Design review of a nanobody against a CheY-like receiver protein

The nanobody covers a mostly helical surface of a CheY-like response regulator receiver protein from Sphaerotilaceae. Several leucines, a proline and a phenylalanine form a hydrophobic patch, accompanied by an arginine, a glutamate and a loop bearing an aspartate and a cysteine. All structures and effects on binding described here are computed, and none has been tested experimentally.

Target sequence: MSTARRQVLYIEDEPLNAELMQALFEQRPHLDLVIAVDGAQAFALGPTIRPVLLLVDLRLPDCLGSELLPLLRLRFGWRQVPAVAVTAEHGFGGGSGAFVEVWHKPLDLDHVLQRLDEWLPPD

Starting nanobody: QVQLVESGGGLVQPGRSLRLSCAASGYDISGLIAAWYRQAPGKQRELVASIDSDDITDYADSVKGRFTISRDNGKNTVYLQMNSLKPEDTAVYYCNVLRIGYWGQGTQVTVSS

Folding the sequences together gives this model.
């Protein structure tokens, strides 16, 4: 049977938000949540992970997530990896082709789990 | 007041070279993540090159081997050296520095016989 879980990279600086997402992923044991607290850490982690989904907070301490995403995709060959924008900003409408969806804070936990089940079902 | 000013664009023949500059004022961009983008008429803006805080560089496949991103921290400036220019490189080129979220106004590069 499979011994490796599929990885999801979540870039989020706020510890309470990270704890919430971790708790959600505990309900989906086939997924491994990898957390980077800023853009610099995402670059440092990138060589050691192969994520199948990116969850990117748009406001990070060292950069804007919308500007970080294309750099990560280029550096690590993640052009085919879907990305979700996570934001508290109501003005971000998700019109960018770079993100497949926008999740507004506070997160709708049922919606998040539904999307994980749809995009990343257990094997 | 923070500003990024791109310069060095122009009209050149295919096969020639240009060097673009992105000079920052009002903020020290030493060691920050910086990138060059371009946008041709009717197309989406695309990433061309980036340089990270450790000076590791990346390039889009369409420019790899022809373009070089670099920086001079003493001049607070990021550069894009563009060699072997092709007509498909015609675009407005923009510089971006991620930490501060600012973009320049762009500089036009036109490659035409």
């Amino acid at each position: 049977m499979s011994t490796a879980r599929r990885q999801v990279l979540y870039i989020e600086d706020e510890p309470l938000n990270a704890e919430l997402m971790q708790a959600l992923f505990e309900q989906r044991p086939h997924l491994d949540l990898v957390i980077a607290v800023d853009g610099a850490q995402a670059f440092a982690l990138g060589p050691t992970i192969r994520p199948v989904l990116l969850l990117v907070d748009l406001r990070l301490p060292d950069c804007l997530g919308s500007e970080l995403l294309p750099l990560l995709r280029l550096r690590f060959g993640w052009r085919q990896v879907p990305a979700v924008a996570v934001t508290a900003e109501h003005g971000f409408g998700g019109g960018s082709g770079a993100f497949v969806e926008v999740w507004h804070k506070p997160l709708d936990l049922d919606h998040v789990l539904q999307r994980l089940d749809e995009w990343l079902p257990p094997d | 007041q923070v500003q990024l000013v791109e310069s060095g664009g122009g009209l050149v023949q295919p096969g020639r070279s240009l060097r673009l500059s992105c000079a920052a004022s009002g903020y020290d961009i030493s060691g920050l993540i910086a990138a060059w983008y371009r946008q041709a008429p009717g197309k989406q803006r695309e990433l061309v090159a980036s340089i990270d805080s450790d000076d590791i560089t990346d390039y889009a496949d369409s420019v790899k081997g022809r373009f070089t991103i670099s920086r001079d921290n003493g001049k607070n400036t990021v550069y894009l050296q563009m060699n072997s220019l092709k007509p498909e490189d015609t675009a407005v080129y923009y510089c971006n520095v991620l930490r501060i979220g600012y973009w320049g106004q762009g500089t036009q590069v036109t490659v035409s016989s």

Numbering is sequential along each chain and follows no antibody scheme. At the start, binder I33 in CDR1 rests on target F43, and framework L47 covers target P70, L71 and L74. In CDR2, D52, I56 and D58 gather around target R75. In CDR3, L98 meets target C63, L68 and L71, and R99 meets target D62. Binder N96 and W103 both hydrogen bond to target E67. Each step makes one or two swaps in the reference, the best design up to that point.

Step 1 is S50W, and its predicted effect on binding is strongly unfavorable. The CDR2 serine only grazes target L71 and L74, and with tryptophan there the nanobody has no reliable modeled placement. A light contact need not mean spare room, and the indole is probably too large for the space.

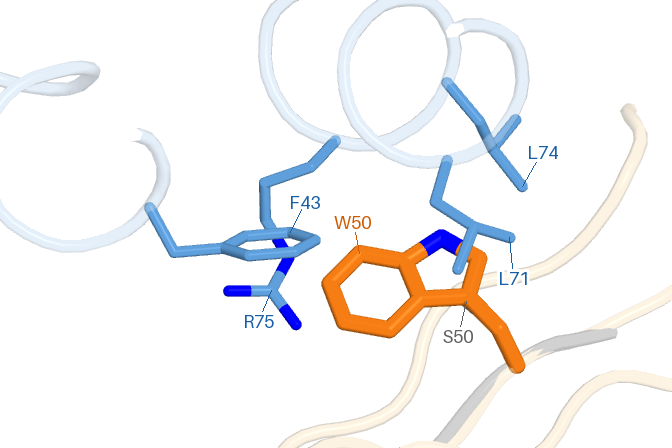
S50W near target F43, L71, L74 and R75, with the old side chain gray, the new one orange and target residues blue. Throughout, dashed lines are the polar contacts of just the one model drawn; the text counts only contacts that most of the models share.

Step 2 tries S50D+L98S, and the computed verdict is a badly impaired binder. No dependable complex emerges. Aspartate brings a charge beside target L71 and L74, while serine removes the CDR3 leucine's hydrophobic contact with target C63, L68 and L71. Either could be costly on so nonpolar a surface.

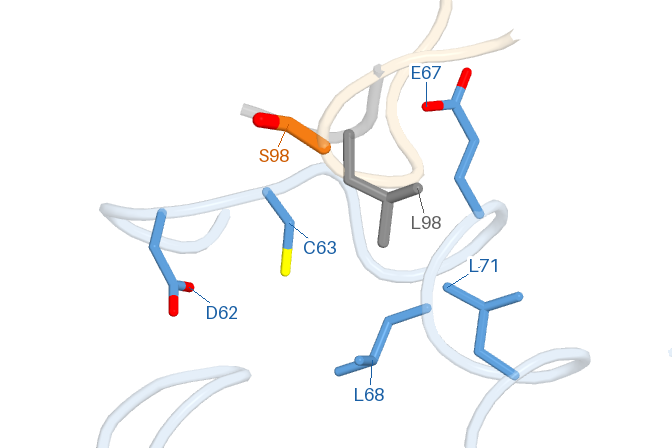
L98S with target C63, E67, L68 and L71.

In step 3, D58R+G101S, the modeled interaction loses much of its strength against the reference. Binder D58 lies against target L74 and forms a salt bridge with target R75, while G101 in CDR3 skims target L64 and E67. The variant's position is uncertain. Arginine's bulk and its repulsion from target R75 are plausible causes, though the serine may contribute.

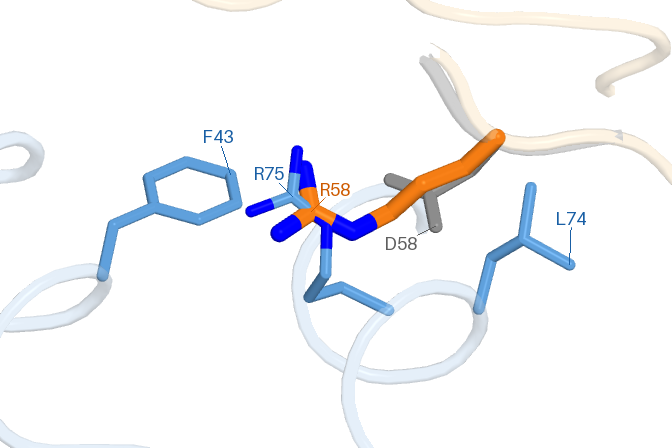
D58R with target F43, L74 and R75.

Step 4, I33K+Y59I, is a large setback in predicted binding. Lysine puts a charge where the isoleucine covers the ring of target F43, and CDR2 loses an aromatic residue that brushes target L74. Losing hydrophobic cover is a reasonable explanation, but the new contacts are unresolved and the swaps cannot be judged separately.

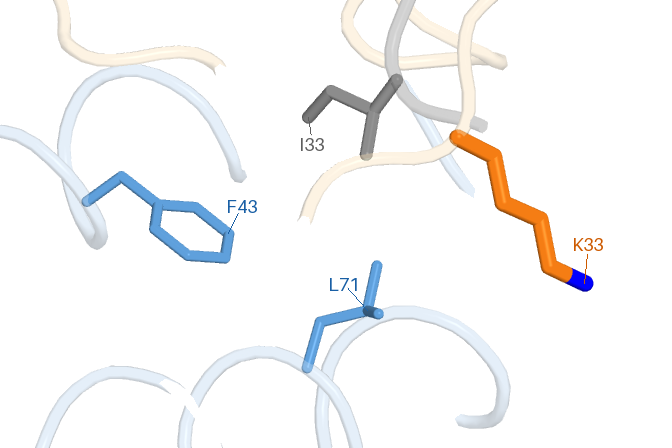
I33K with target F43 and L71.

Step 5 makes L98K+R99N, which is computed to be highly unfavorable. Lysine brings a charge to the nonpolar site formed by target C63, L68 and L71, and asparagine replaces the arginine lying against target D62. The nanobody finds no clear seat, perhaps because burying lysine means stripping water from its charged tip.

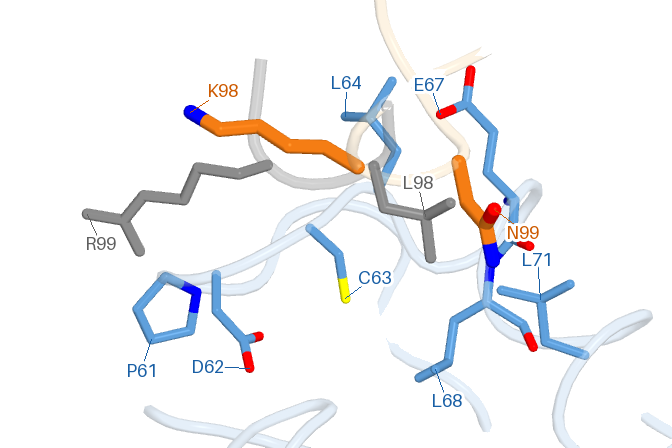
L98K+R99N with target D62, C63, L68 and L71.

For step 6, I56L+G101K, the predicted verdict is a roughly equivalent binder. Binder residue 56 keeps its backbone hydrogen bond to target R75 but stops packing against it. The lysine reaches target C63 and L64, where glycine offered little contact. The gain and loss may cancel, or both may be minor, and neither swap is kept.

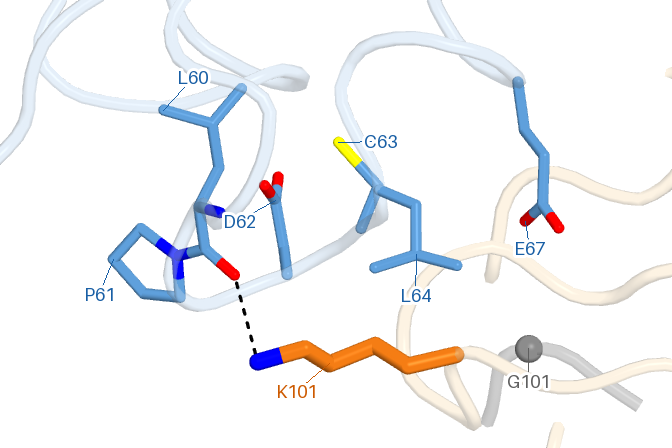
G101K with target D62, C63, L64 and E67.

With D58L alone in step 7, the interaction is expected to weaken sharply. Leucine cannot form the aspartate's salt bridge to target R75, and although it might seem suited to target L74, no convincing complex results. The cause could be the lost charge, the larger branched side chain, or the two together.

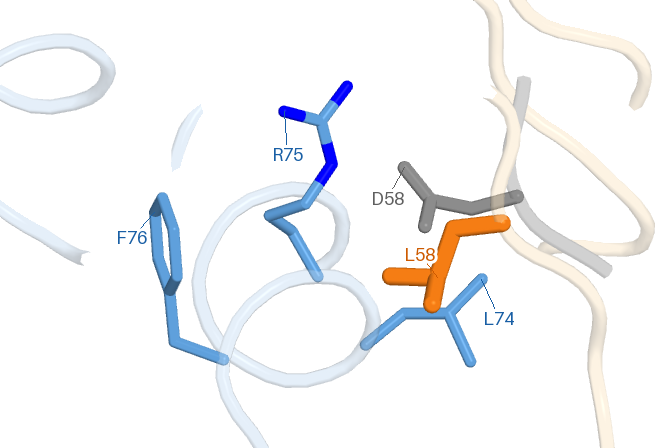
D58L with target L74, R75 and F76.

Step 8, D52S+L98N, is a long way backward in modeled binding. Serine gives up the salt bridge from binder D52 to target R75, and asparagine puts a polar amide where leucine meets target C63, L68 and L71. Both CDR2 and CDR3 plausibly lose their hold, leaving the orientation undefined. The starting design remains the reference.

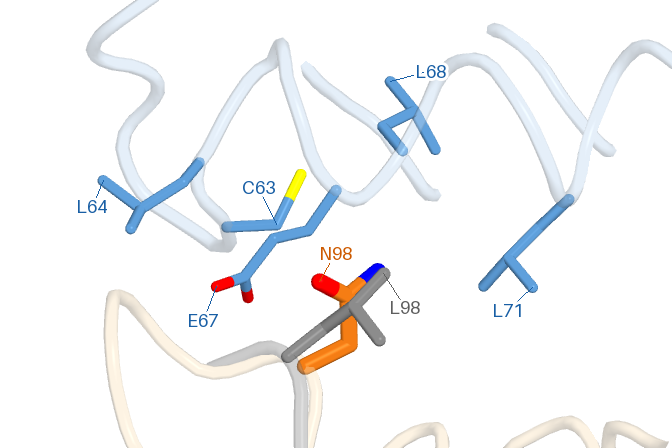
L98N with target C63, L68 and L71.

Step 9 is L98P, and the prediction is favorable. Proline keeps the contact with target C63, trades target L68 and L71 for E67, and forms a hydrogen bond between its backbone and that of target L64. Binder R99 gains packing against target P61, while binder W103 loses its packing against target E67. The ring may hold CDR3 in a shape that suits the target loop. L98P enters the reference.

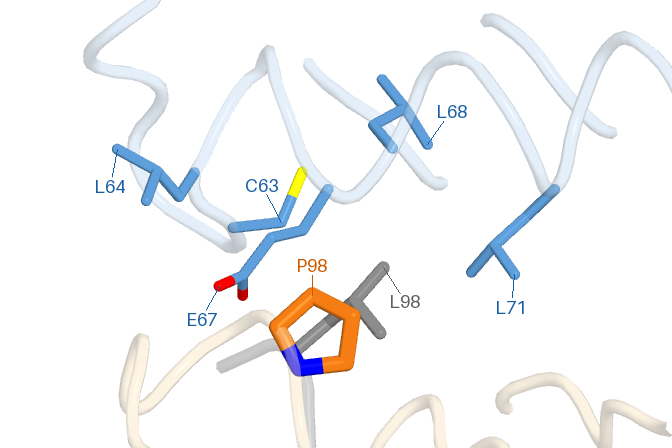
L98P with target C63, L64, E67, L68 and L71.

Step 10 tries D58T+P98V and yields a severely impaired binder by prediction. Threonine replaces a salt bridge to target R75 with a neutral branched group, and valine removes the proline that sits against target C63 and E67. A change in loop shape could also cost the backbone bond to target L64, but the model is too uncertain to show this.

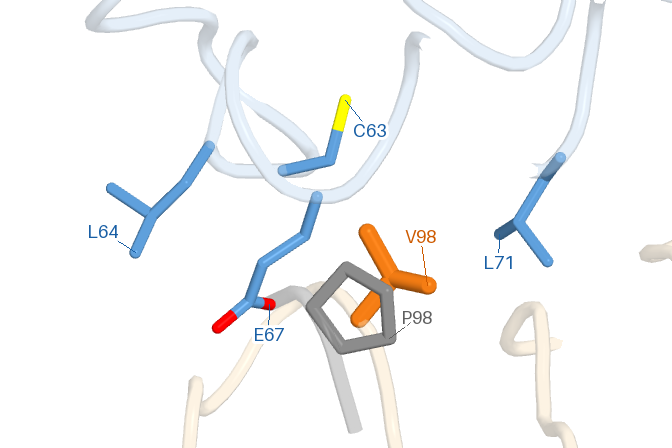
P98V with target C63, L64, E67 and L71.

In step 11, P98I+R99V, the computed interaction falls far below the reference. Along with the proline goes the arginine, which touches target P61 and D62 and hydrogen bonds to the P61 backbone. No trustworthy arrangement replaces these contacts. Adjacent residues that branch close to the backbone may bend CDR3 unsuitably, despite being hydrophobic.

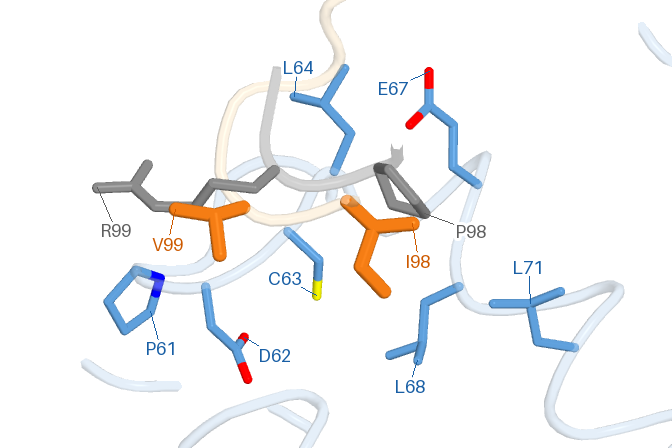
P98I+R99V with target P61, D62, C63, L64 and E67.

Step 12, A35L+R99K, is a major loss in expected binding. The CDR1 alanine just reaches target L71, so leucine may crowd the interface. Lysine preserves the arginine's charge but may not reproduce its contacts with target P61 and D62. With no settled structure, the loss cannot be assigned to either swap.

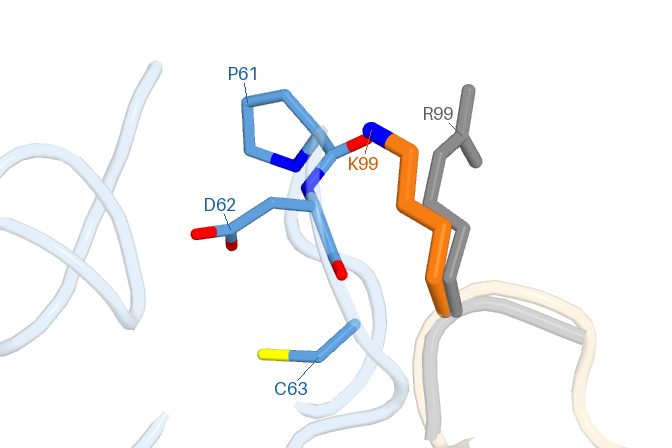
R99K with target P61, D62 and C63.

Step 13 makes D58A+R99G, which is modeled as favorable. Alanine still lies against target L74 and R75 without the salt bridge. Glycine gives up target P61 and D62 and makes a backbone hydrogen bond to target E67. Binder P98 gains target L71 and loses target C63, and the hydrogen bonds from binder I56 to target R75 and binder N96 to target E67 disappear. Smaller residues may let the surfaces fit well enough to outweigh the lost polar contacts, though neither swap is isolated. Both are carried forward.

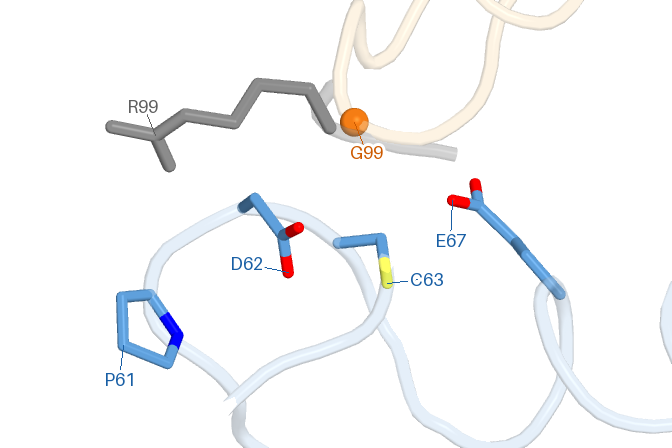
R99G with target P61, D62, C63 and E67.

For step 14, A58F+G99S, the computed verdict is a much poorer binder. Phenylalanine puts a large ring where alanine fits against target L74 and R75, and serine may restrict the backbone that bonds to target E67. The variant cannot be placed with confidence. Crowding at binder position 58 would agree with the earlier leucine result.

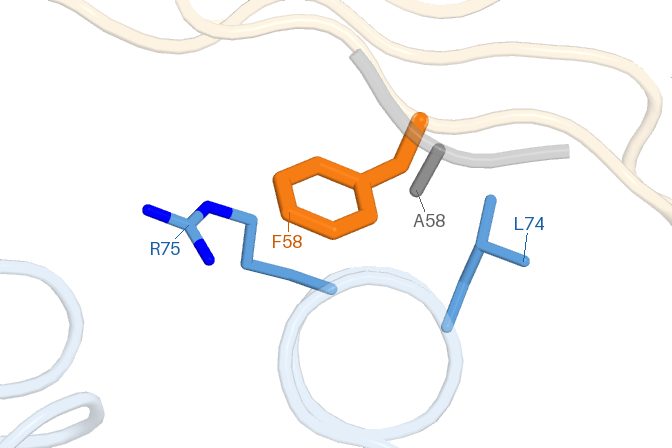
A58F with target L74 and R75.

With D28T in step 15, the predicted interaction gains strength over the reference. This CDR1 position makes no consistent contact with the target as either aspartate or threonine. The swap removes a negative charge, but the contacts do not explain the gain. D28T is kept.

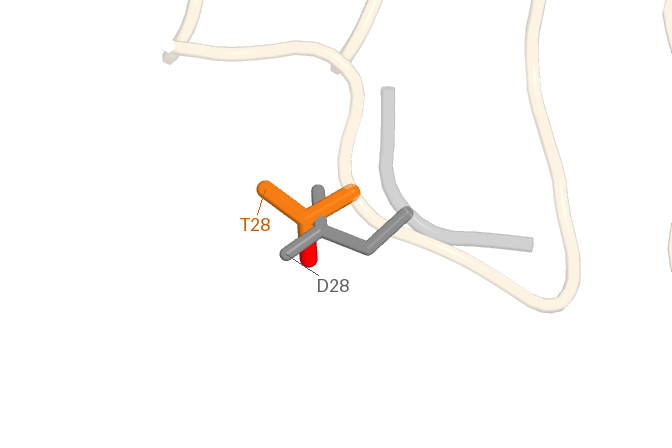
D28T, with no target residue near enough to be drawn.

Step 16, Y59F+P98L, is an improvement in modeled binding. In the current reference, the proline's packing is limited to target L71, whereas leucine reaches target C63, E67, L68 and L71. Binder residue 59 loses its hydroxyl and still only brushes target L74. Binder A58 regains a contact with target R75 that had lapsed, and binder G99 loses its bond to target E67. Fuller packing by leucine is the likelier cause, though phenylalanine may help. Since proline wins in step 9, the preference at position 98 may depend on the surrounding swaps. Both changes join the reference.

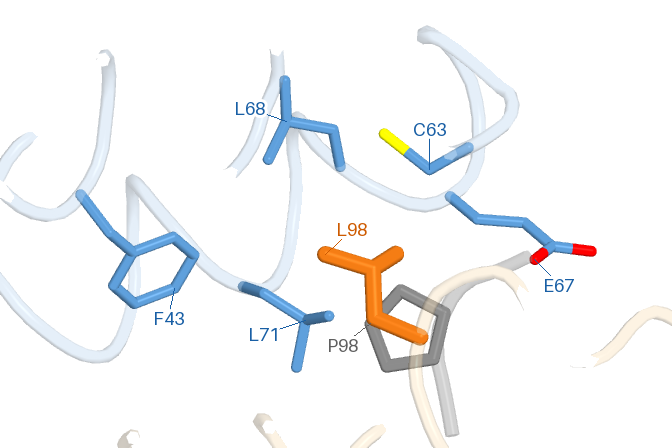
P98L with target C63, E67, L68 and L71.

Step 17 is D52S, predicted to be strongly unfavorable. The aspartate rests against target F43 and forms a salt bridge with target R75, and with serine the binding mode becomes uncertain. With alanine at binder position 58, D52 is the arginine's remaining acidic partner, which probably makes it hard to replace.

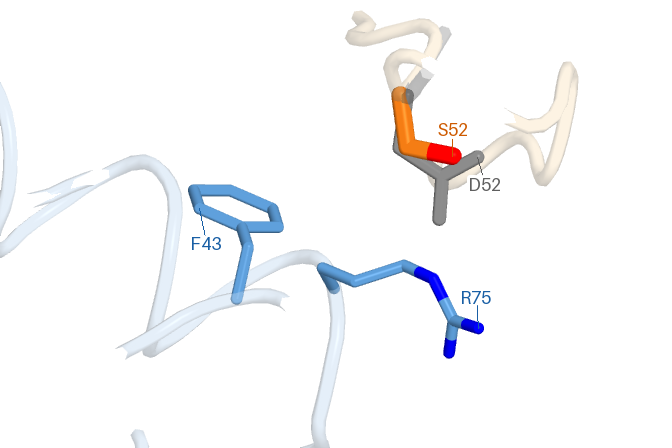
D52S with target F43 and R75.

Step 18 tries I56F+L98W, and the modeled verdict is a greatly impaired binder. Phenylalanine keeps the isoleucine's contact with target R75. Tryptophan retains target C63, L68 and L71 and exchanges target E67 for G39, while binder A58 loses target R75. The larger rings may push the surfaces out of register, but these modest contact changes do not fully explain so large a loss.

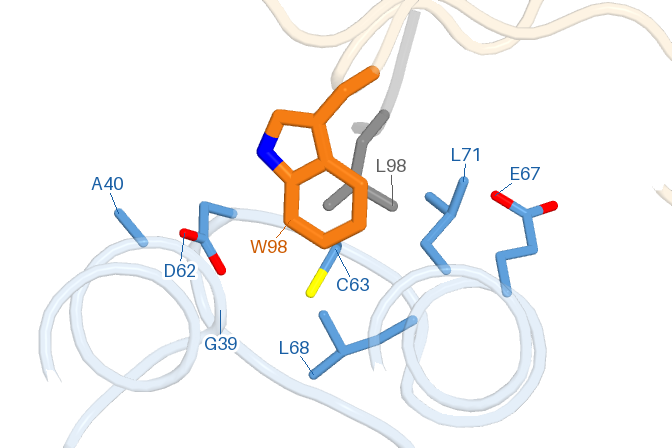
L98W with target G39, C63, E67, L68 and L71.

The best design is the reference from step 16, which carries D28T+D58A+Y59F+R99G and has the original leucine back at position 98. It is predicted to bind far better than the start, and its interface is modeled with confidence.

Final nanobody: QVQLVESGGGLVQPGRSLRLSCAASGYTISGLIAAWYRQAPGKQRELVASIDSDDITAFADSVKGRFTISRDNGKNTVYLQMNSLKPEDTAVYYCNVLGIGYWGQGTQVTVSS

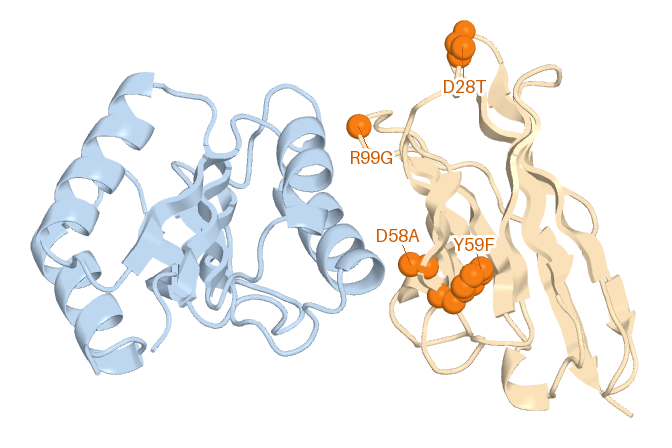
The whole final complex, with the target pale blue, the binder pale orange and side chains that differ from the start as orange spheres.

The predictions favor a binder that covers this target's hydrophobic patch with medium-sized aliphatic side chains: I33 on target F43, L47 on target P70, L71 and L74, and L98 among target C63, E67, L68 and L71. Proline also serves at binder position 98, depending on context. Around target R75, they favor aspartate at binder position 52 for the salt bridge and isoleucine at 56, where leucine appears tolerable. Alanine at 58 and glycine at 99 are favored as a pair. Binder T28 and F59 belong to the best design without a clear role in its contacts.

The clearest things to avoid, each predicted from a single swap, are tryptophan at binder position 50, leucine at 58 and serine at 52. Paired swaps argue less directly against polar, charged, beta-branched or very large residues at 98, a charge at 33 or 50, and added bulk at 35 or 58. Overall, the models favor a close hydrophobic fit with an acidic partner for target R75, and show little tolerance for extra bulk within that patch.